The target is an anti-sigma factor antagonist from Pseudomonadota, and the sequence used may represent one domain of the protein. The binding site is mostly helical, with a hydrophobic patch of leucine, valine and phenylalanine side chains bordered by serines and basic residues.

Target sequence: MNITEQSVNGVTVLRADGRIDSGNASGFEAALLAAIGTEGTRLVVDMAQLSYISSAGLRCLLVAAKAARVKRGSIALSAMAPHIREVFDVSGFSSLFEIHADAAAAVAALGG

The binder is a nanobody (VHH) with this starting sequence: QVQLQESGGGLVQPGGSLRLSCAASGFTLDDYFMSWVRQAPGEGREWVSTIEKELDSSIYADSVKGRFTIARDNVKNTLYLLMDSLKSDDTAVYYCARLEWEALSFAYWGQGTQVTVSS

Backbone model:
Amino acid sequence: MNITEQSVNGVTVLRADGRIDSGNASGFEAALLAAIGTEGTRLVVDMAQLSYISSAGLRCLLVAAKAARVKRGSIALSAMAPHIREVFDVSGFSSLFEIHADAAAAVAALGG
Amino acid sequence: QVQLQESGGGLVQPGGSLRLSCAASGFTLDDYFMSWVRQAPGEGREWVSTIEKELDSSIYADSVKGRFTIARDNVKNTLYLLMDSLKSDDTAVYYCARLEWEALSFAYWGQGTQVTVSS
């Protein structure tokens, strides 16, 4: 799993490549929380290169959403592969996240 | 050995209430995403509600919001669904389900408990 970060119009874009599973979930969580460390951070988690996410990875996204809310920031997800989106839909988790087709749309939605 | 056993279903009149239980063994409920899912005759399965310890609030399908409450008792390792203001459209077999940690698309399911709302 590779993670990259960039700033786009004042919005932090964090891209996760590859697979997120129980073996690397703690590293993923740490990266998300570090990106939120500043109050008011607007964060896009770009999933364009993510082929798989486990329940452990989904838990990391929930932890990040809670942390962002505590710091008066925001979080959006982008470019979710159809098979990952199906799991979000079946579990009811789509309702917990702002989900966009690509990172540019997510950045615009968060005011960037 | 993971087991889920639902109970508490029955026949109730419209406007009535029921409490469903799901006894879990072989794992600690609090460590997993746990859901209620229902299936009406001739229909596919419909997600009802999900609870997990990192969720600030439990989440519900629009069709049951304000009427149903998901809860858990970690001491008894039991999941509950409190159903109020029941309607005929709530008639279904109700399943409790555990989402798999390593494969989000898989879940353990109980045998189900029948809820029938009929005048």

Residues are numbered sequentially along each chain, not by an antibody scheme. All structures and effects come from computational prediction, and nothing is measured in the laboratory.

In the starting model, binder Phe33 in CDR1 rests against target Ser55, Leu58, Leu62 and Phe93. The binder's CDR2 forms salt bridges with target Arg59, Lys66 and Arg69, while its CDR3 makes contacts that include target Tyr52, Ser55 and Val87. Each candidate is built on the best design so far, the incumbent, and compared with it.

The first candidate carries F33E and is predicted to bind worse. Binder Phe33 covers the hydrophobic patch, whereas the glutamate variant cannot be placed reliably on the target. The likely cause is the exchange of a nonpolar ring for a charge that is costly to bury against leucine and phenylalanine.

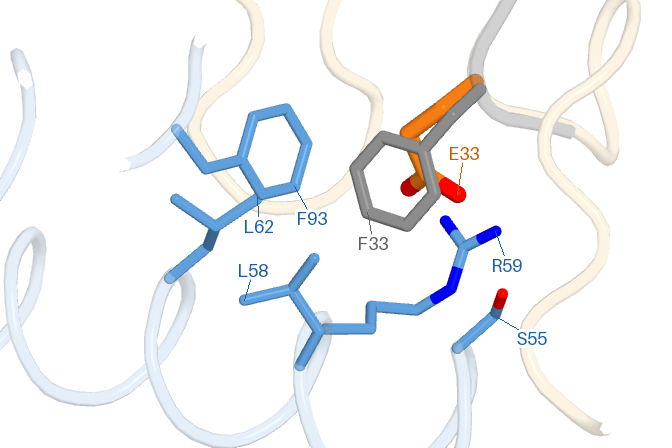
F33E is laid onto the earlier pose near target Ser55, Leu58, Arg59, Leu62 and Phe93, with the old side chain gray, the new one orange and target residues blue. In every panel, a dashed line is a polar contact in that particular model; the text counts only contacts that most of the models share.

With Y32F, also in CDR1, computed binding stays about level. Binder Tyr32 has no consistent contact with the target, and the phenylalanine only grazes target Arg59. The hydroxyl appears to matter little, and the starting design remains the incumbent.

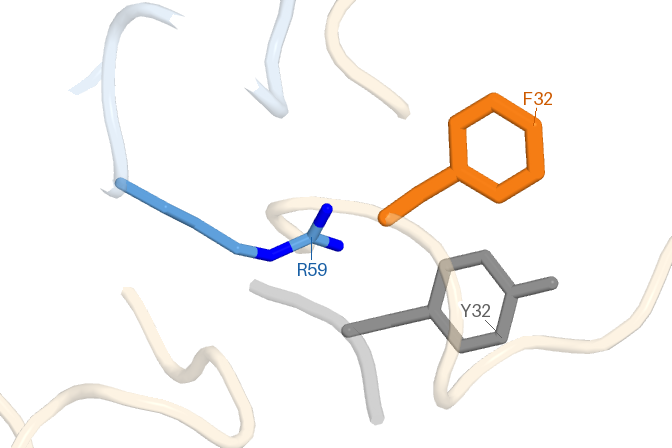
Binder mutation Y32F is shown with target Arg59.

Pairing D56S in CDR2 with A103D in CDR3 leaves predicted binding about the same. Binder Asp56 forms salt bridges with target Lys66 and Arg69, while serine only brushes Arg69. The backbone hydrogen bond from binder Ala103 to target Tyr52 also disappears. These polar contacts seem dispensable here, although neither mutation is tested alone, and neither is kept.

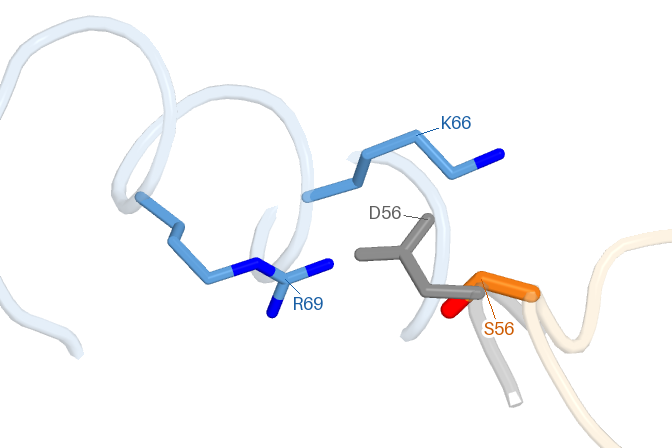
Binder mutation D56S is shown with target Lys66 and Arg69.

L104R in CDR3 makes no clear difference to computed binding. Binder Leu104 lies against target Leu58 and Val87, but arginine finds no stable partner, and binder Glu102 loses its backbone hydrogen bond to target Tyr52. The contacts do not explain why these losses are tolerated. Leucine stays.

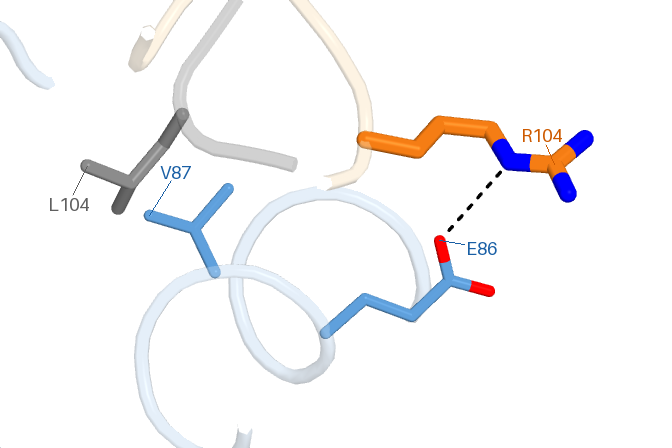
L104R is shown near target Glu86 and Val87, with the old binder laid onto the new pose.

The E100Y candidate is predicted to bind about as well as the incumbent. Binder Glu100 in CDR3 makes a backbone hydrogen bond with target Ser55, which tyrosine meets only marginally. The added ring gains no substantial packing and is not retained.

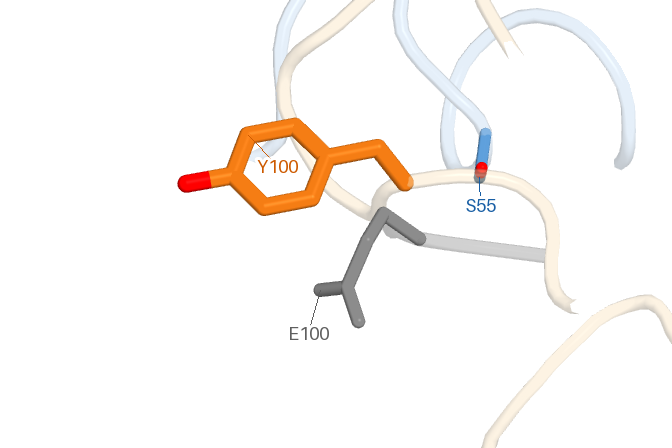
Binder mutation E100Y is shown beside target Ser55.

E54R and I59L, both in CDR2, together leave computed binding essentially unchanged. Binder Glu54 skims target Arg59, Val63 and Lys66, whereas arginine lies against Arg59, adding contact but bringing like charges together. At binder position 59, leucine keeps the contact with target Leu96 and trades Gly92 for Phe93. The effects may be small or may cancel, and the incumbent stands.

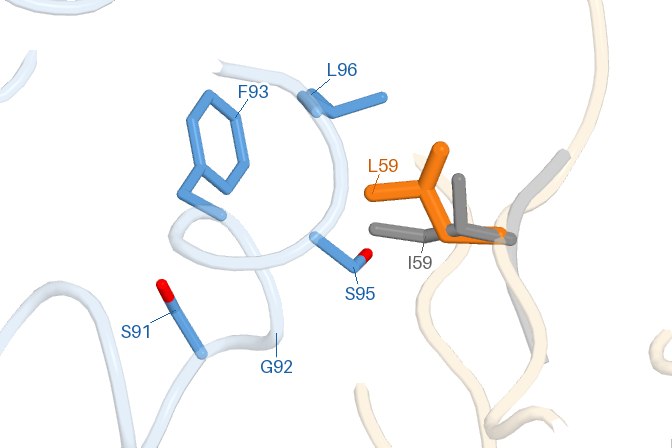
Binder mutation I59L is shown among target Ser91, Gly92, Phe93, Ser95 and Leu96.

With L99W in CDR3, the modelled interface improves. Binder Leu99 scarcely reaches target Ser55 and Ser91, while tryptophan sits against Val87, Ser91 and Phe93. The pose shifts, bringing binder Trp101 onto target Leu62 and Phe93 and the binder's framework Trp47 onto target Ser95. Hydrogen bonds from binder Thr50 to target Ser91 and from binder Glu102 to target Tyr52 are lost, so the added packing plausibly outweighs them. This candidate becomes the incumbent.

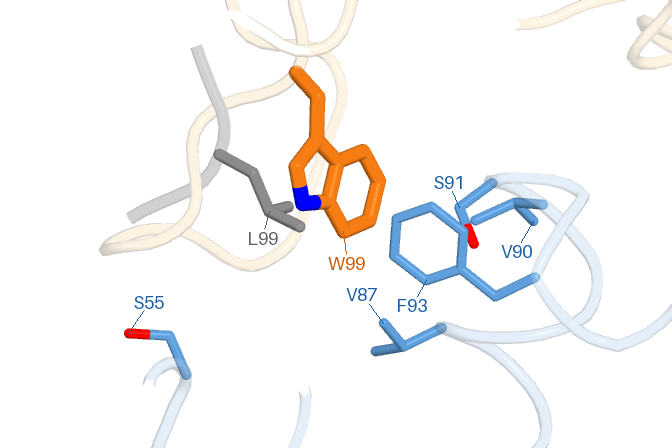
Binder mutation L99W is shown with target Ser55, Val87, Val90, Ser91 and Phe93.

Combining I59Y in CDR2 with W101F in CDR3 is predicted to diminish binding. Binder Trp101 spans target Leu58, Arg59, Leu62 and Phe93, and the smaller phenylalanine gives up both leucines. Binder Tyr59 touches target Leu96, as isoleucine does. Reduced coverage of the patch may contribute, but this candidate cannot assign the loss to either mutation, and both are dropped.

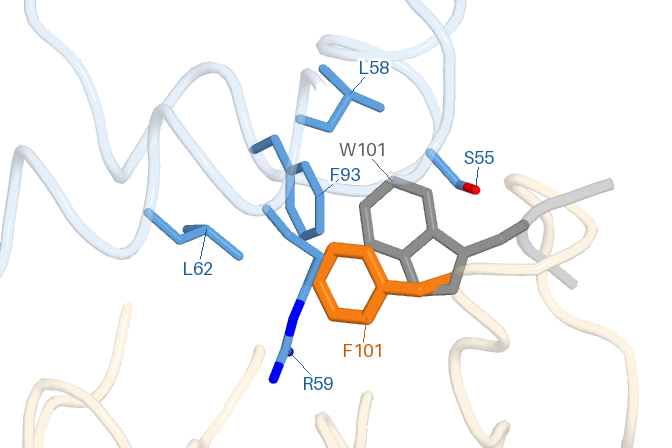
Binder mutation W101F is shown with target Ser55, Leu58, Arg59, Leu62 and Phe93.

For the CDR3 pair W99Q and F106Y, computed binding holds steady. Binder Gln99 keeps only target Phe93 among the tryptophan's partners, and binder Tyr106 keeps target Ser91 but loses Val90. As the pose shifts, binder Phe33 gains target Ser55 and Leu58, binder Lys53 approaches the like charge of target Arg59, and binder Trp47 and Trp101 lose the contacts gained with L99W. Tryptophan is thus not the only workable residue at 99, perhaps because the rearrangement compensates. The incumbent keeps Trp99 and Phe106.

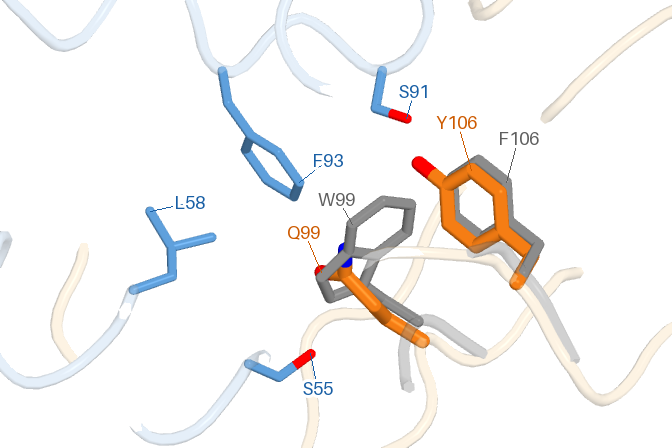
W99Q and F106Y are shown near target Ser55, Leu58, Ser91 and Phe93, with the old binder laid onto the new pose.

E54D has no appreciable effect on predicted binding. Binder Glu54 has only a glancing contact with target Lys66, while aspartate makes a backbone hydrogen bond with it. Elsewhere, binder Trp47 loses touch with target Ser95. The exchange appears even, and the mutation is not carried forward.

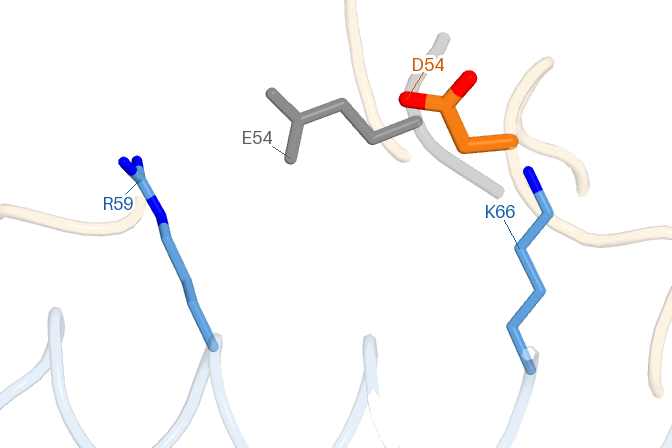
Binder mutation E54D is shown with target Arg59 and Lys66.

With I59N, computed binding goes down. Binder Ile59 makes a nonpolar contact with target Leu96, and the asparagine variant yields no dependable binding arrangement. A polar amide is probably a poor partner for that leucine, so isoleucine remains.

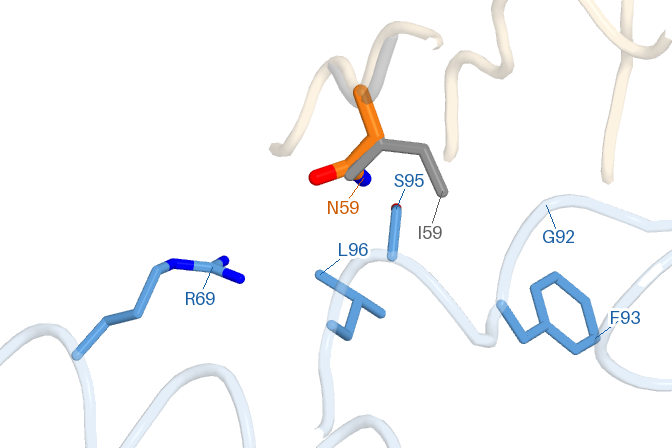
I59N is laid onto the earlier pose near target Arg69, Gly92, Phe93, Ser95 and Leu96.

The candidate carrying F33W and D56E is predicted to bind far more tightly. Binder Trp33 keeps the phenylalanine's contacts with target Leu62 and Phe93, extends to Leu96 and forms a hydrogen bond to the backbone of Ser91, while binder Trp47 loses its own bond to that backbone. An indole offers both a broader face and an NH donor, which could suit this spot. Binder Glu56 gives up the aspartate's salt bridge with target Lys66 and only skirts Arg69 and Val70. Binder Glu52 now pairs with target Lys66, and binder Ser57 gains hydrogen bonds with target Arg69. Both mutations pass into the new incumbent, though this comparison does not separate their effects.

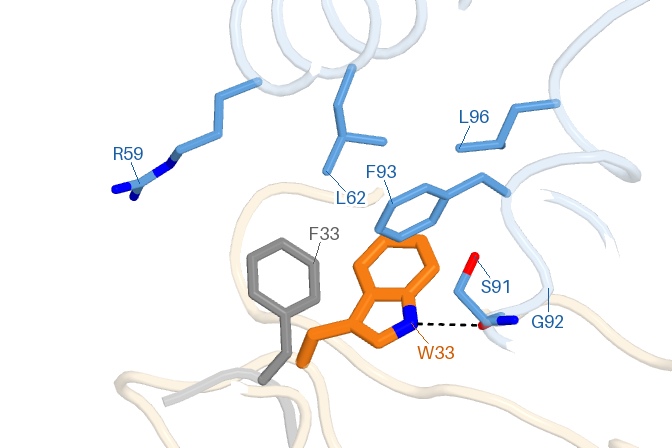
Binder mutation F33W is shown with target Arg59, Leu62, Ser91, Gly92, Phe93 and Leu96.

With W101E, the modelled interface deteriorates sharply. Binder Trp101 covers target Leu58, Arg59, Leu62 and Phe93, and the glutamate variant has no trustworthy placement. Glutamate could in principle pair with that arginine, but the result suggests that this surface needs a large nonpolar partner more than an opposite charge. Tryptophan stays.

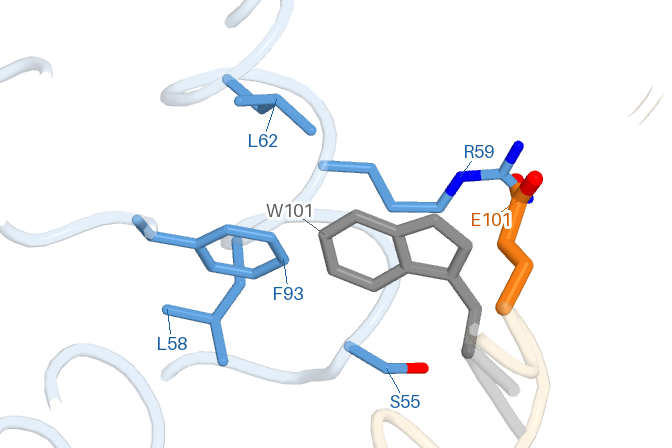
W101E is laid onto the earlier pose near target Ser55, Leu58, Arg59, Leu62 and Phe93.

The reversion W33F is predicted to diminish binding greatly. Phenylalanine still meets target Leu62 and Phe93 but loses Leu96 and the hydrogen bond to the Ser91 backbone, which binder Trp47 takes up again. The salt bridge from binder Glu52 to target Lys66 and the backbone hydrogen bond from binder Ser57 to target Arg69 also vanish. Because binder Glu56 remains in place, this candidate isolates Trp33 and points to it as the main source of the paired gain. The incumbent is unchanged.

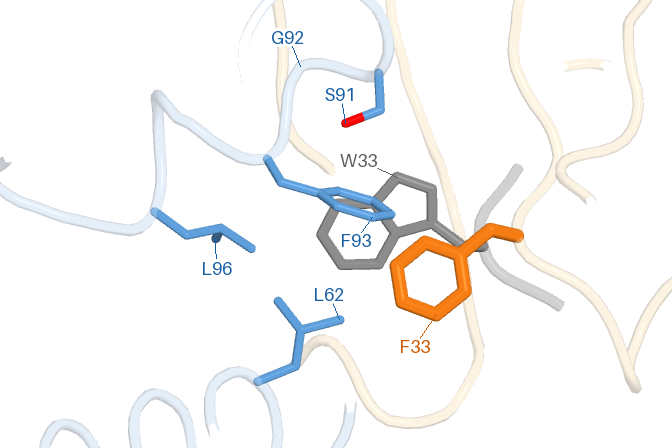
Binder mutation W33F is shown with target Leu62, Ser91, Gly92, Phe93 and Leu96.

With I59Y alone, the nanobody is predicted to bind much more weakly. Tyrosine preserves the contact with target Leu96, but binder Trp33 loses its own, and the binder's Glu52 salt bridge and Ser57 backbone hydrogen bond disappear again. The bulky ring may crowd the tryptophan away from their shared partner. Taken with the leucine and asparagine variants, this suggests that position 59 suits a medium-sized aliphatic side chain, and isoleucine is kept.

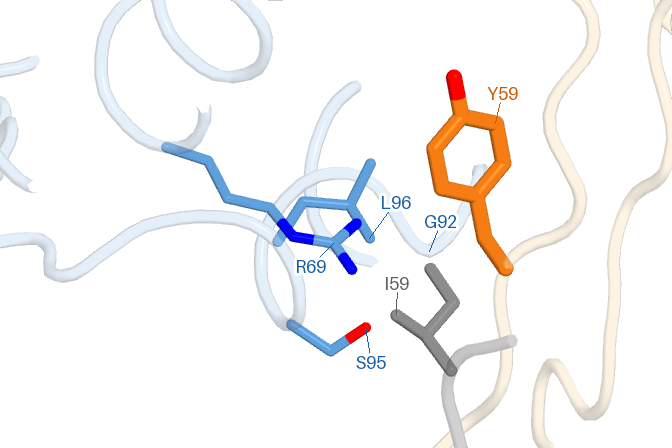
Binder mutation I59Y is shown with target Arg69, Gly92, Ser95 and Leu96.

When W33F and W101F are combined, computed binding goes down steeply. In a shifted pose, binder Phe33 touches target Leu58, Leu62 and Phe93 without reaching Leu96 or bonding to Ser91. Binder Phe101 exchanges target Arg59 and Leu62 for Ser54 and Ser55. Binder Glu56 gains a salt bridge with target Arg69, while binder Glu52 and Ser57 lose their links to target Lys66 and Arg69. Since W33F alone already causes a large predicted loss, the share due to W101F is uncertain. Neither mutation is retained.

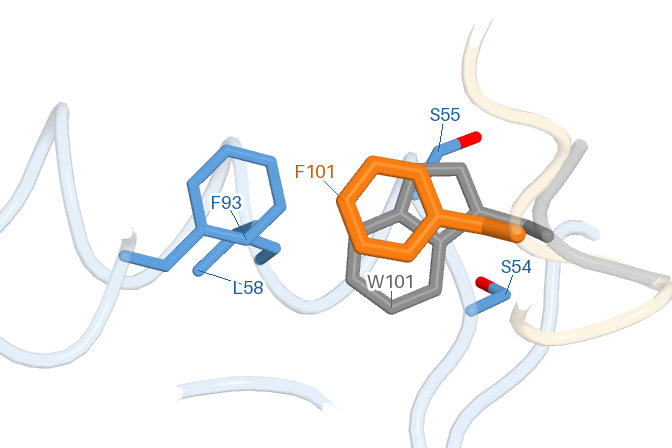
W101F is shown near target Ser54, Ser55, Leu58 and Phe93, with the old binder laid onto the new pose.

S57G in CDR2 is predicted to boost binding. The hydrogen bonds between binder Ser57 and target Arg69 give way to a faint contact, while neighboring binder Glu56 gains a backbone hydrogen bond to the same arginine. The contacts alone do not explain the gain, although glycine's backbone freedom may let the loop settle more comfortably. This candidate becomes the incumbent.

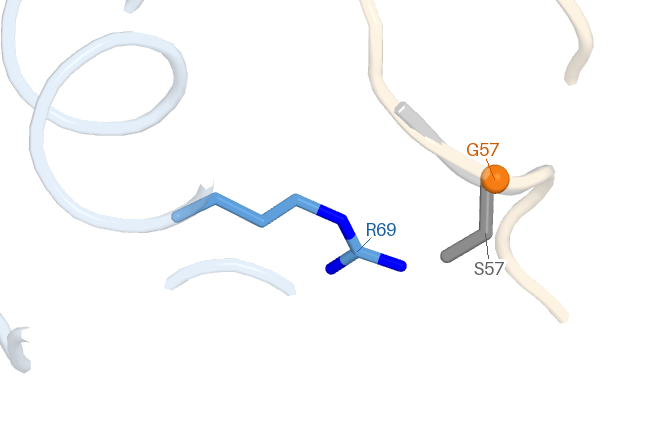
Binder mutation S57G is shown beside target Arg69.

The best design overall carries F33W, D56E, S57G and L99W. It is predicted to bind far better than the starting nanobody, and its interface is modelled with confidence.

Final sequence: QVQLQESGGGLVQPGGSLRLSCAASGFTLDDYWMSWVRQAPGEGREWVSTIEKELEGSIYADSVKGRFTIARDNVKNTLYLLMDSLKSDDTAVYYCARWEWEALSFAYWGQGTQVTVSS

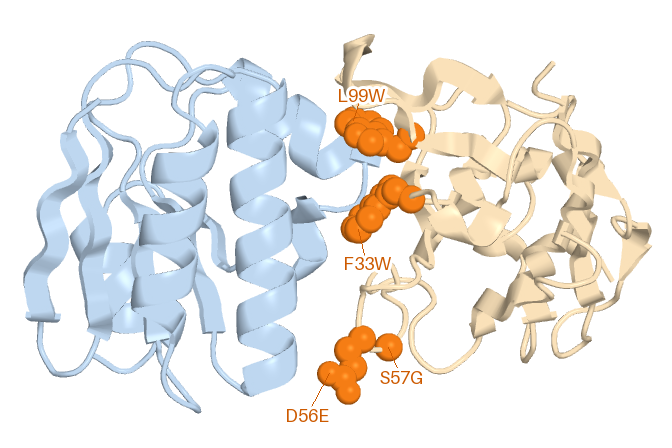
The whole final complex is shown with the target pale blue, the binder pale orange and the side chains that differ from the start as orange spheres.

For this target, the predictions favor large aromatic side chains gathered around target Phe93. Binder Trp33 has the clearest support, combining contact with target Leu62 and Phe93 with a hydrogen bond to the Ser91 backbone. Binder Trp101 covers the side formed by target Leu58, Arg59 and Leu62. Binder Trp99 reaches target Val87 and Ser91 and is preferred to leucine, although glutamine is tolerated when paired with F106Y. Binder Trp47, Leu55, Leu104 and Phe106 supply the surrounding packing.

In the binder's CDR2, the predictions favor an aliphatic residue such as isoleucine at 59 against target Leu96, and glycine at 57 near target Arg69. Binder Glu52 and Glu56 provide polar links to target Lys66 and Arg69, while the substitutions tried at binder positions 32, 54, 100, 103 and 104 make little difference in the candidates that carry them. The changes to avoid, according to these models, are a negative charge at 33 or 101, a smaller ring in place of Trp33, and a small polar or bulky aromatic side chain at 59.